The target was a DUF1093 domain-containing protein from Enterococcus.

Target sequence: MKRLSGFLFIIALLLGGYYLWYHQNYSTQEYYTKITTNGERINVAIKNGKETYPHYRYHLNAYNQKNEKKEVEFNSVDSVPLKKNAYLVLHINKKKGVIGWEEVKASKVPSIIINTLNHEASQQ

Starting binder sequence: SLLDRVRRVAERVFDIIEDFLSDEPEALRFIREFLDEILEEVEAGRGTRAERRRRGWEKLDDVLDDVDGYLSDEEYEKVKFFLQIVIRAA

Here is the predicted structure of the unmutated complex.
Amino acid sequence: MKRLSGFLFIIALLLGGYYLWYHQNYSTQEYYTKITTNGERINVAIKNGKETYPHYRYHLNAYNQKNEKKEVEFNSVDSVPLKKNAYLVLHINKKKGVIGWEEVKASKVPSIIINTLNHEASQQ
Amino acid sequence: SLLDRVRRVAERVFDIIEDFLSDEPEALRFIREFLDEILEEVEAGRGTRAERRRRGWEKLDDVLDDVDGYLSDEEYEKVKFFLQIVIRAA
């Protein structure tokens, strides 16, 4: 009986399973979007409702490198809208949502994604 | 200077968060450590601004894990929102 081999195989399955679960739940993935709207002005209440902090909320389609679509919602956190027609890379965690973003040049957007984004923008 | 501006933003953000989390000292400690790390990144000036912000997003991802268990869903979203402001300032 190969008890050591069976034990090592079970350990490998558990480690592999943990790695996949961890990657799926805790890693961030990159998605690309285009700012096609002015965003919705939203106020965050602070000091028990005595003050508000304005920002802009976006609801957009975003695409990963496999050109898979994800509907995303995130805040500009700036007091002014994000630049219309800018391309962003979004850092998305499955459980936490959009963690952050950066504006990127069109040349940095994978070509399959930029074609999809520009096609959608032309139909608005 | 950039460091002075970011420090002022971080101080204001911490005051706002402390106002609604005053009864969660462990969460506030994690948040203070996060803000100190962002200020160290700005002070060190390593790399481009984009690279600094990307490291900031990674630090935000980590601190949100640390504080999640102390926060309601509403408090979590507020903390996330205000800490993102600090990273955008950096």

Every structure and binding outcome here came from computation, and none was measured.

The first variant changed R to E at position 8 and A to V at position 27, in the binder's first and second helices. Neither old residue had a steady hold on the target. The complex was predicted to form about as readily as with the starting design, which remained the baseline. The new residues made no lasting contact either, which probably explains why even a charge reversal was tolerated.

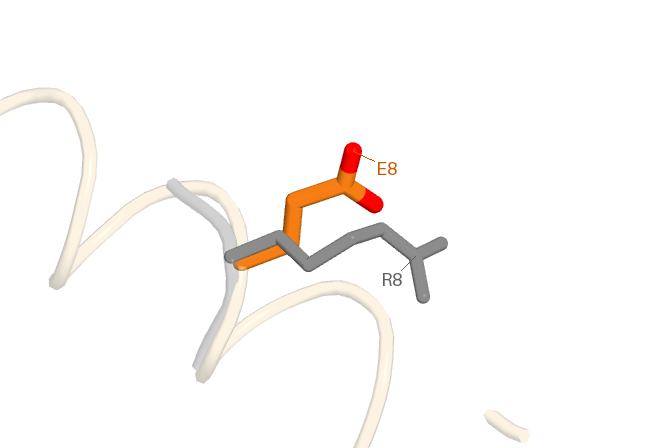
R to E at position 8, with no target residue near enough to draw; close-ups show old side chains in gray, new ones in orange and target residues in blue. Dashes in these pictures mark polar contacts in a single prediction; the text goes by what most predictions agree on, which may be fewer bonds.

In helix 4, K to R at position 78 was paired with R to S at position 88. K78 had hydrogen-bonded to the backbone of target A45, while R88 lay against target V77 and W101 and formed a salt bridge with D78. By the model's reckoning, this variant was a weaker binder than the baseline. R78 kept the backbone bond, but S88 reached only V77, suggesting that serine was too short to replace arginine.

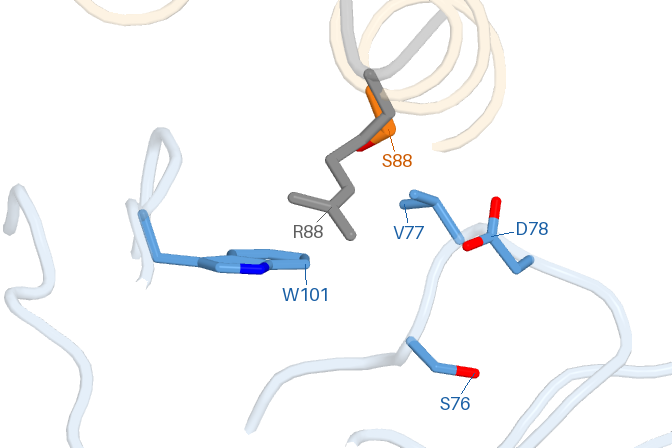
R to S at position 88, with target V77, D78 and W101.

Next came R to H at position 54, in helix 3, and R to F at position 88. R54 had only grazed target E102, whereas R88 supplied the salt bridge to D78. Predicted binding decreased. H54 found hydrogen bonds to target Y22 and the Y26 backbone, and F88 covered target V77 and I99 through W101. The added contact apparently did not repay the lost charge pair.

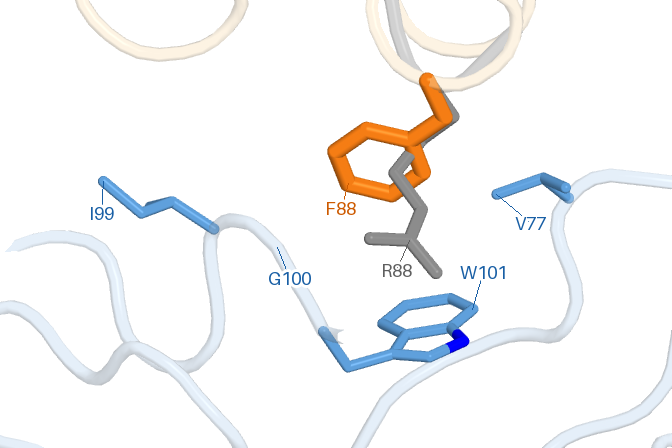
R to F at position 88, with the old binder laid onto the new pose near target V77, I99, G100 and W101.

Another variant combined W to N at position 57 with R to W at position 88. Besides the R88 contacts, this involved the ring of W57, which rested on target H91, I99 and G100 and hydrogen-bonded to E102. The modelled complex formed less readily. The binder shifted, leaving N57 touching only target I99 and W88 against F74, N75 and I99. Binder L60, D61 and L64 lost contacts, so moving the bulk between helices may have unseated helix 3.

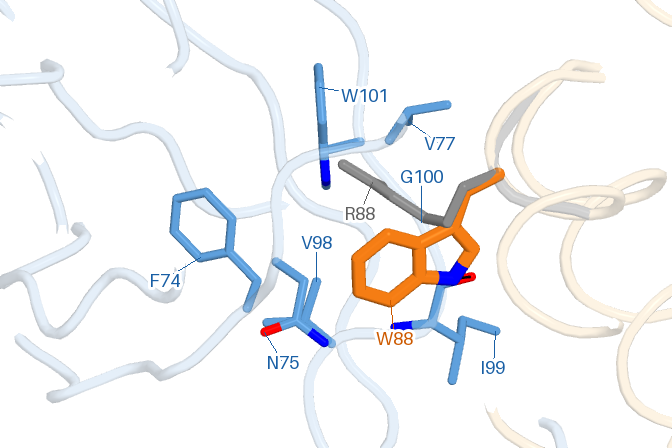
R to W at position 88, with the old binder laid onto the new pose near target F74, N75 and I99.

W to F at position 57 was then tried with F to Y at position 82. W57 had bonded to target E102, and F82 had nestled among target V44, I46 and Y53. The model judged this variant a far weaker binder and could not place it with confidence. Phenylalanine lacks tryptophan's ring NH, and tyrosine brings a hydroxyl to a largely nonpolar patch, so either edit could have been responsible.

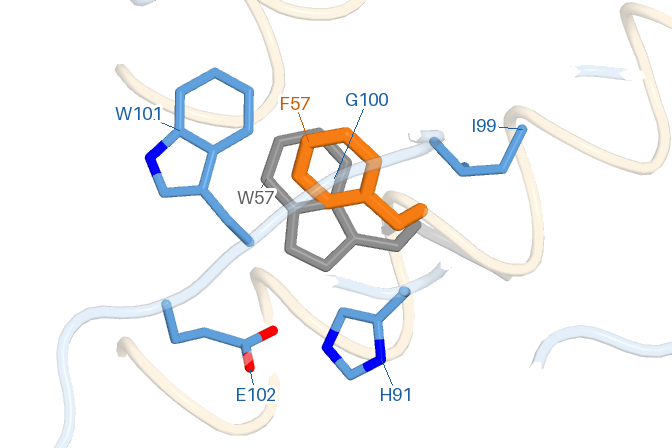
W to F at position 57, laid onto the earlier pose near target H91, G100 and E102.

The edits K to G at position 78 and K to R at position 80 replaced lysines that bonded to the target's backbone, K78 at A45 and K80 at K96 and V98. The computed effect was a decrease in binding. R80 preserved its bonds, but G78 lost contact, and binder F81 and F82 slipped off target N75 and V44, respectively. Glycine may have both removed an anchor and loosened the helix.

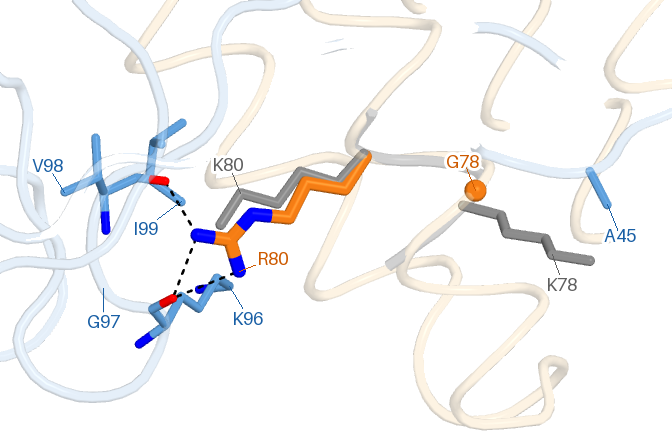
K to G at position 78 and K to R at position 80, with target A45, K96 and V98.

Q to R at position 84 came with R to K at position 88. Q84 had hydrogen-bonded to the backbone of target V98 and I99, one helical turn from R88 and its salt bridge. The complex was expected to form far less readily, and no reliable arrangement emerged. Keeping a positive charge at 88 was not sufficient in this pairing, though the longer, charged R84 may itself have fitted poorly.

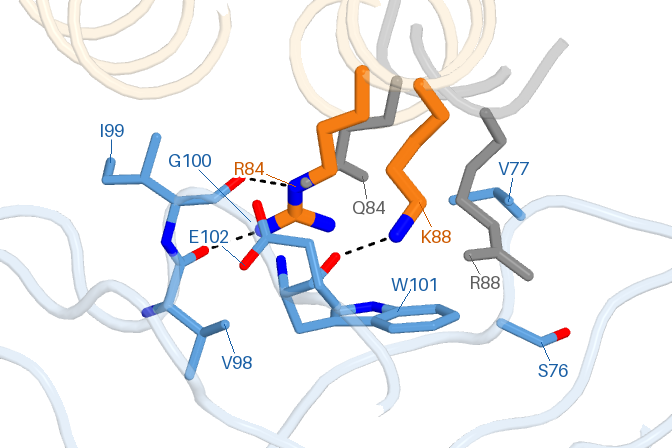
Q to R at position 84 and R to K at position 88, with target V98, I99 and W101.

The following variant carried F to Y at position 81 and R to E at position 88. F81 had sat among target V44, Y53, H55, N75 and V77, while R88 paired with D78. By the model's estimate, it was a far weaker binder than the baseline. Y81 lost target V44 and V77, and E88 retained only V77. An acid near target D78 plausibly turned attraction into repulsion, although the tyrosine may have contributed.

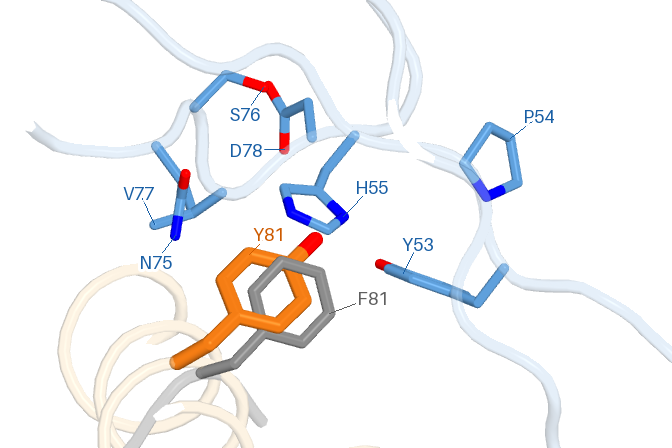
F to Y at position 81, with target Y53, H55, N75 and V77.

D to M at position 61 was combined with Y to W at position 76. D61, in helix 3, had formed a salt bridge with target K96, which Y76 in helix 4 only brushed. Predicted binding fell sharply, and the binder's placement became uncertain. Methionine could offer the lysine no polar partner, and tryptophan might have crowded it, but neither explanation could be checked.

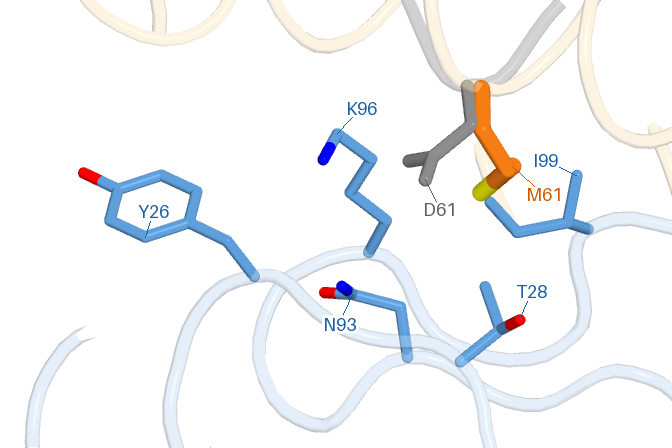
D to M at position 61, laid onto the earlier pose near target T28, N93 and K96.

Two edits in helix 4 followed, F to S at position 82 and I to Q at position 85. Together the old side chains had covered target V44, I46, Y53 and V77. The complex was predicted to form much less readily. S82 made no steady contact, and Q85 traded its packing for a hydrogen bond to target Y53. Polar groups seemed a poor substitute for nonpolar cover on this patch.

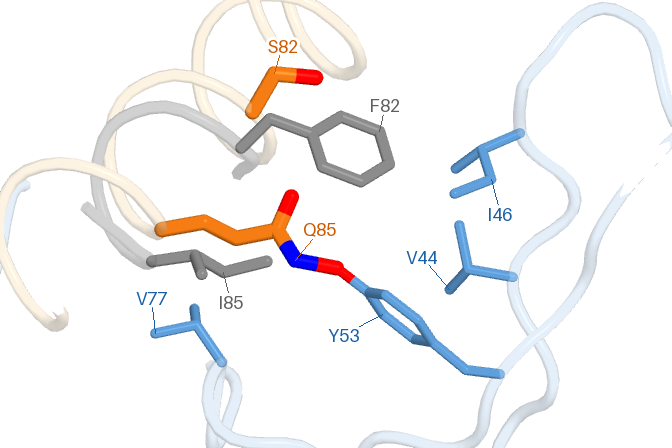
F to S at position 82 and I to Q at position 85, with target V44, I46, Y53 and V77.

D to Q at position 65 accompanied I to L at position 85. D65 had made another salt bridge to target K96, and I85 had touched target Y53 and V77. The model rated this variant about as good a binder as the baseline, so the edits were not kept. Q65 hydrogen-bonded to K96 and leaned on target Y26, while L85 held the same partners as isoleucine. Each probably preserved enough of the old role.

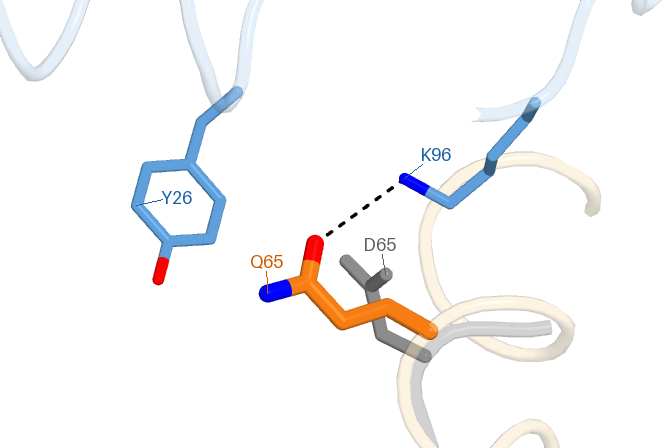
D to Q at position 65, with target Y26 and K96.

Within helix 3, D to N at position 61 was paired with V to L at position 63. D61 had its salt bridge to target K96, and V63 had no regular target partner. Computed binding increased, and this variant became the baseline. N61 still hydrogen-bonded to K96, and also bonded to the backbone of target Y26 and touched T28 and I99. An amide can donate hydrogen bonds as well as accept them, which may have suited this site. L63 stayed off the target, but an indirect contribution remained possible.

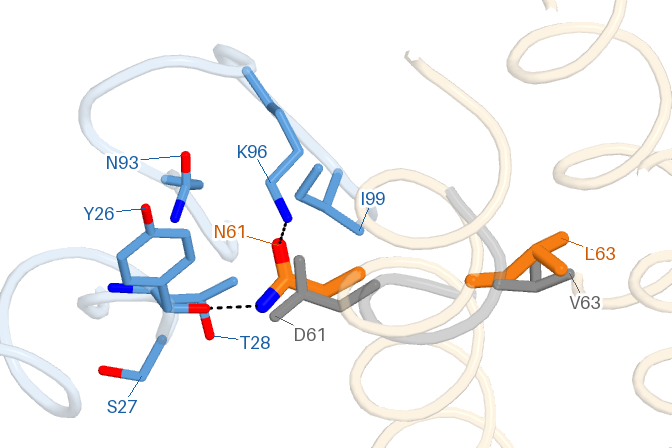
D to N at position 61 and V to L at position 63, with target Y26, T28, K96 and I99.

That baseline received D to E at position 68 and F to N at position 81. D68 had no steady target contact, whereas F81 lay against target V44, Y53, H55, N75 and V77. The modelled complex formed more readily, and both edits were carried forward. E68 remained out of contact, and N81 touched just H55 and V77. Elsewhere, binder R53 gained a salt bridge to target E102, W57 a hydrogen bond to H91, and D19 a contact with K47, while some backbone bonds disappeared. A smaller residue at 81 may have let the binder settle differently, though the local contacts did not explain the gain.

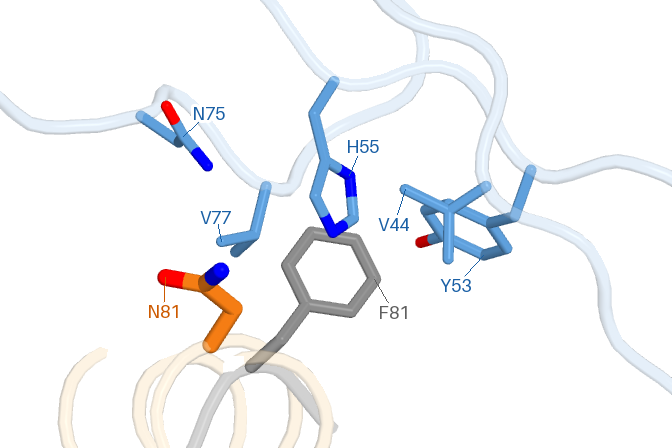
F to N at position 81, with target V44, Y53, H55, N75 and V77.

Y to K at position 76 was then joined by N to D at position 81. Y76 had skimmed target K96, and N81 had rested against target H55 and V77. By the model's reckoning, this variant bound far more weakly than the baseline, and it had no dependable pose. A lysine near target K96 could have been repelled, or an aspartate could have been costly to bury beside V77.

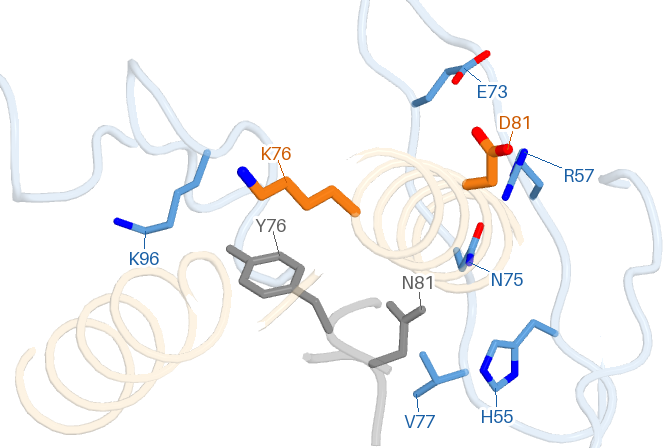
Y to K at position 76 and N to D at position 81, laid onto the earlier pose near target H55, V77 and K96.

W to F at position 57 was paired with N to F at position 81. W57 had been hydrogen-bonding to target H91 and E102, with N81 against H55 and V77. The predicted change in binding was a decrease. F81 recovered its original partners and F57 lay along target I99 through W101, but the tryptophan's hydrogen bonds vanished, as did the salt bridge from binder R53. This fitted a need for the ring NH, a preference for a smaller residue at 81, or both.

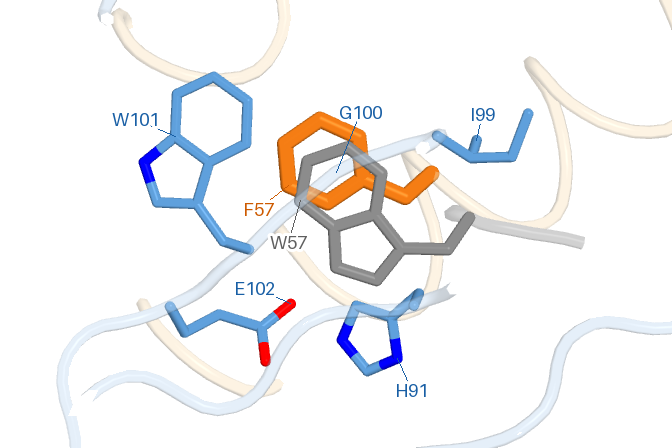
W to F at position 57, with target H91, G100, W101 and E102.

E to A at position 58 was tested with R to L at position 88. In this baseline, E58 touched target S27 and hydrogen-bonded to T28, while R88 lay against target W101 and bonded to its backbone. The complex was expected to form less readily. A58 lost contact, and L88 still touched W101 but without the bond. The loss of hydrogen bonding at both sites was a likely cause.

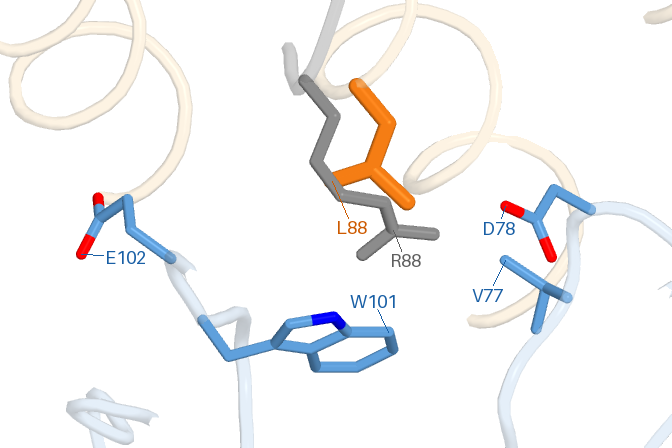
R to L at position 88, with target V77, D78 and W101.

The best design overall therefore carried D to N at position 61, V to L at position 63, D to E at position 68 and F to N at position 81. Its interface was modelled with confidence, and it was predicted to bind far better than the start.

Final binder sequence: SLLDRVRRVAERVFDIIEDFLSDEPEALRFIREFLDEILEEVEAGRGTRAERRRRGWEKLNDLLDDVEGYLSDEEYEKVKNFLQIVIRAA

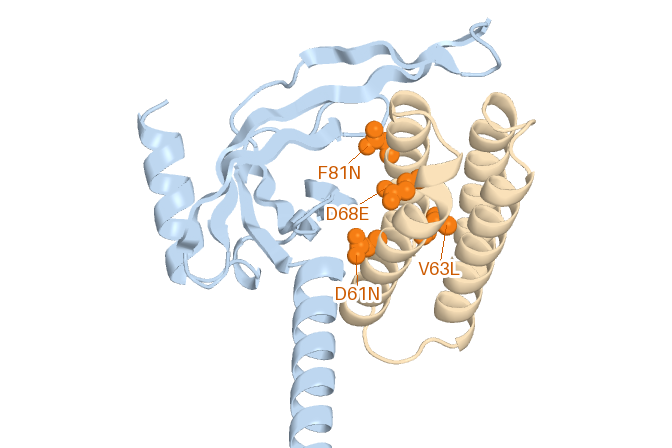
The whole final complex, with the target in pale blue, the binder in pale orange and the changed side chains as orange spheres.

Because edits always came in pairs, preferences at single positions remained inferences. The predictions favored an interface carried by binder helices 3 and 4. In helix 3, they favored tryptophan at 57, bonding to target H91 and E102, with R53 also engaging E102. Polar side chains suited 58, beside target T28, and 61 and 65, beside K96, with an amide preferred at 61. L60 and L64 supplied nonpolar contact with target I99 and K96.

In helix 4, the predictions favored keeping K78, K80, Q84 and R88, whose long polar side chains reached the target's backbone. They also favored asparagine at 81, phenylalanine at 82 against target I46 and Y53, and isoleucine or leucine at 85 against V77. The edits to avoid were those seen only in variants with weaker predicted binding: replacing W57, Y76 or R88, putting polar groups at 82 or 85, and placing an acid at 81 or 88.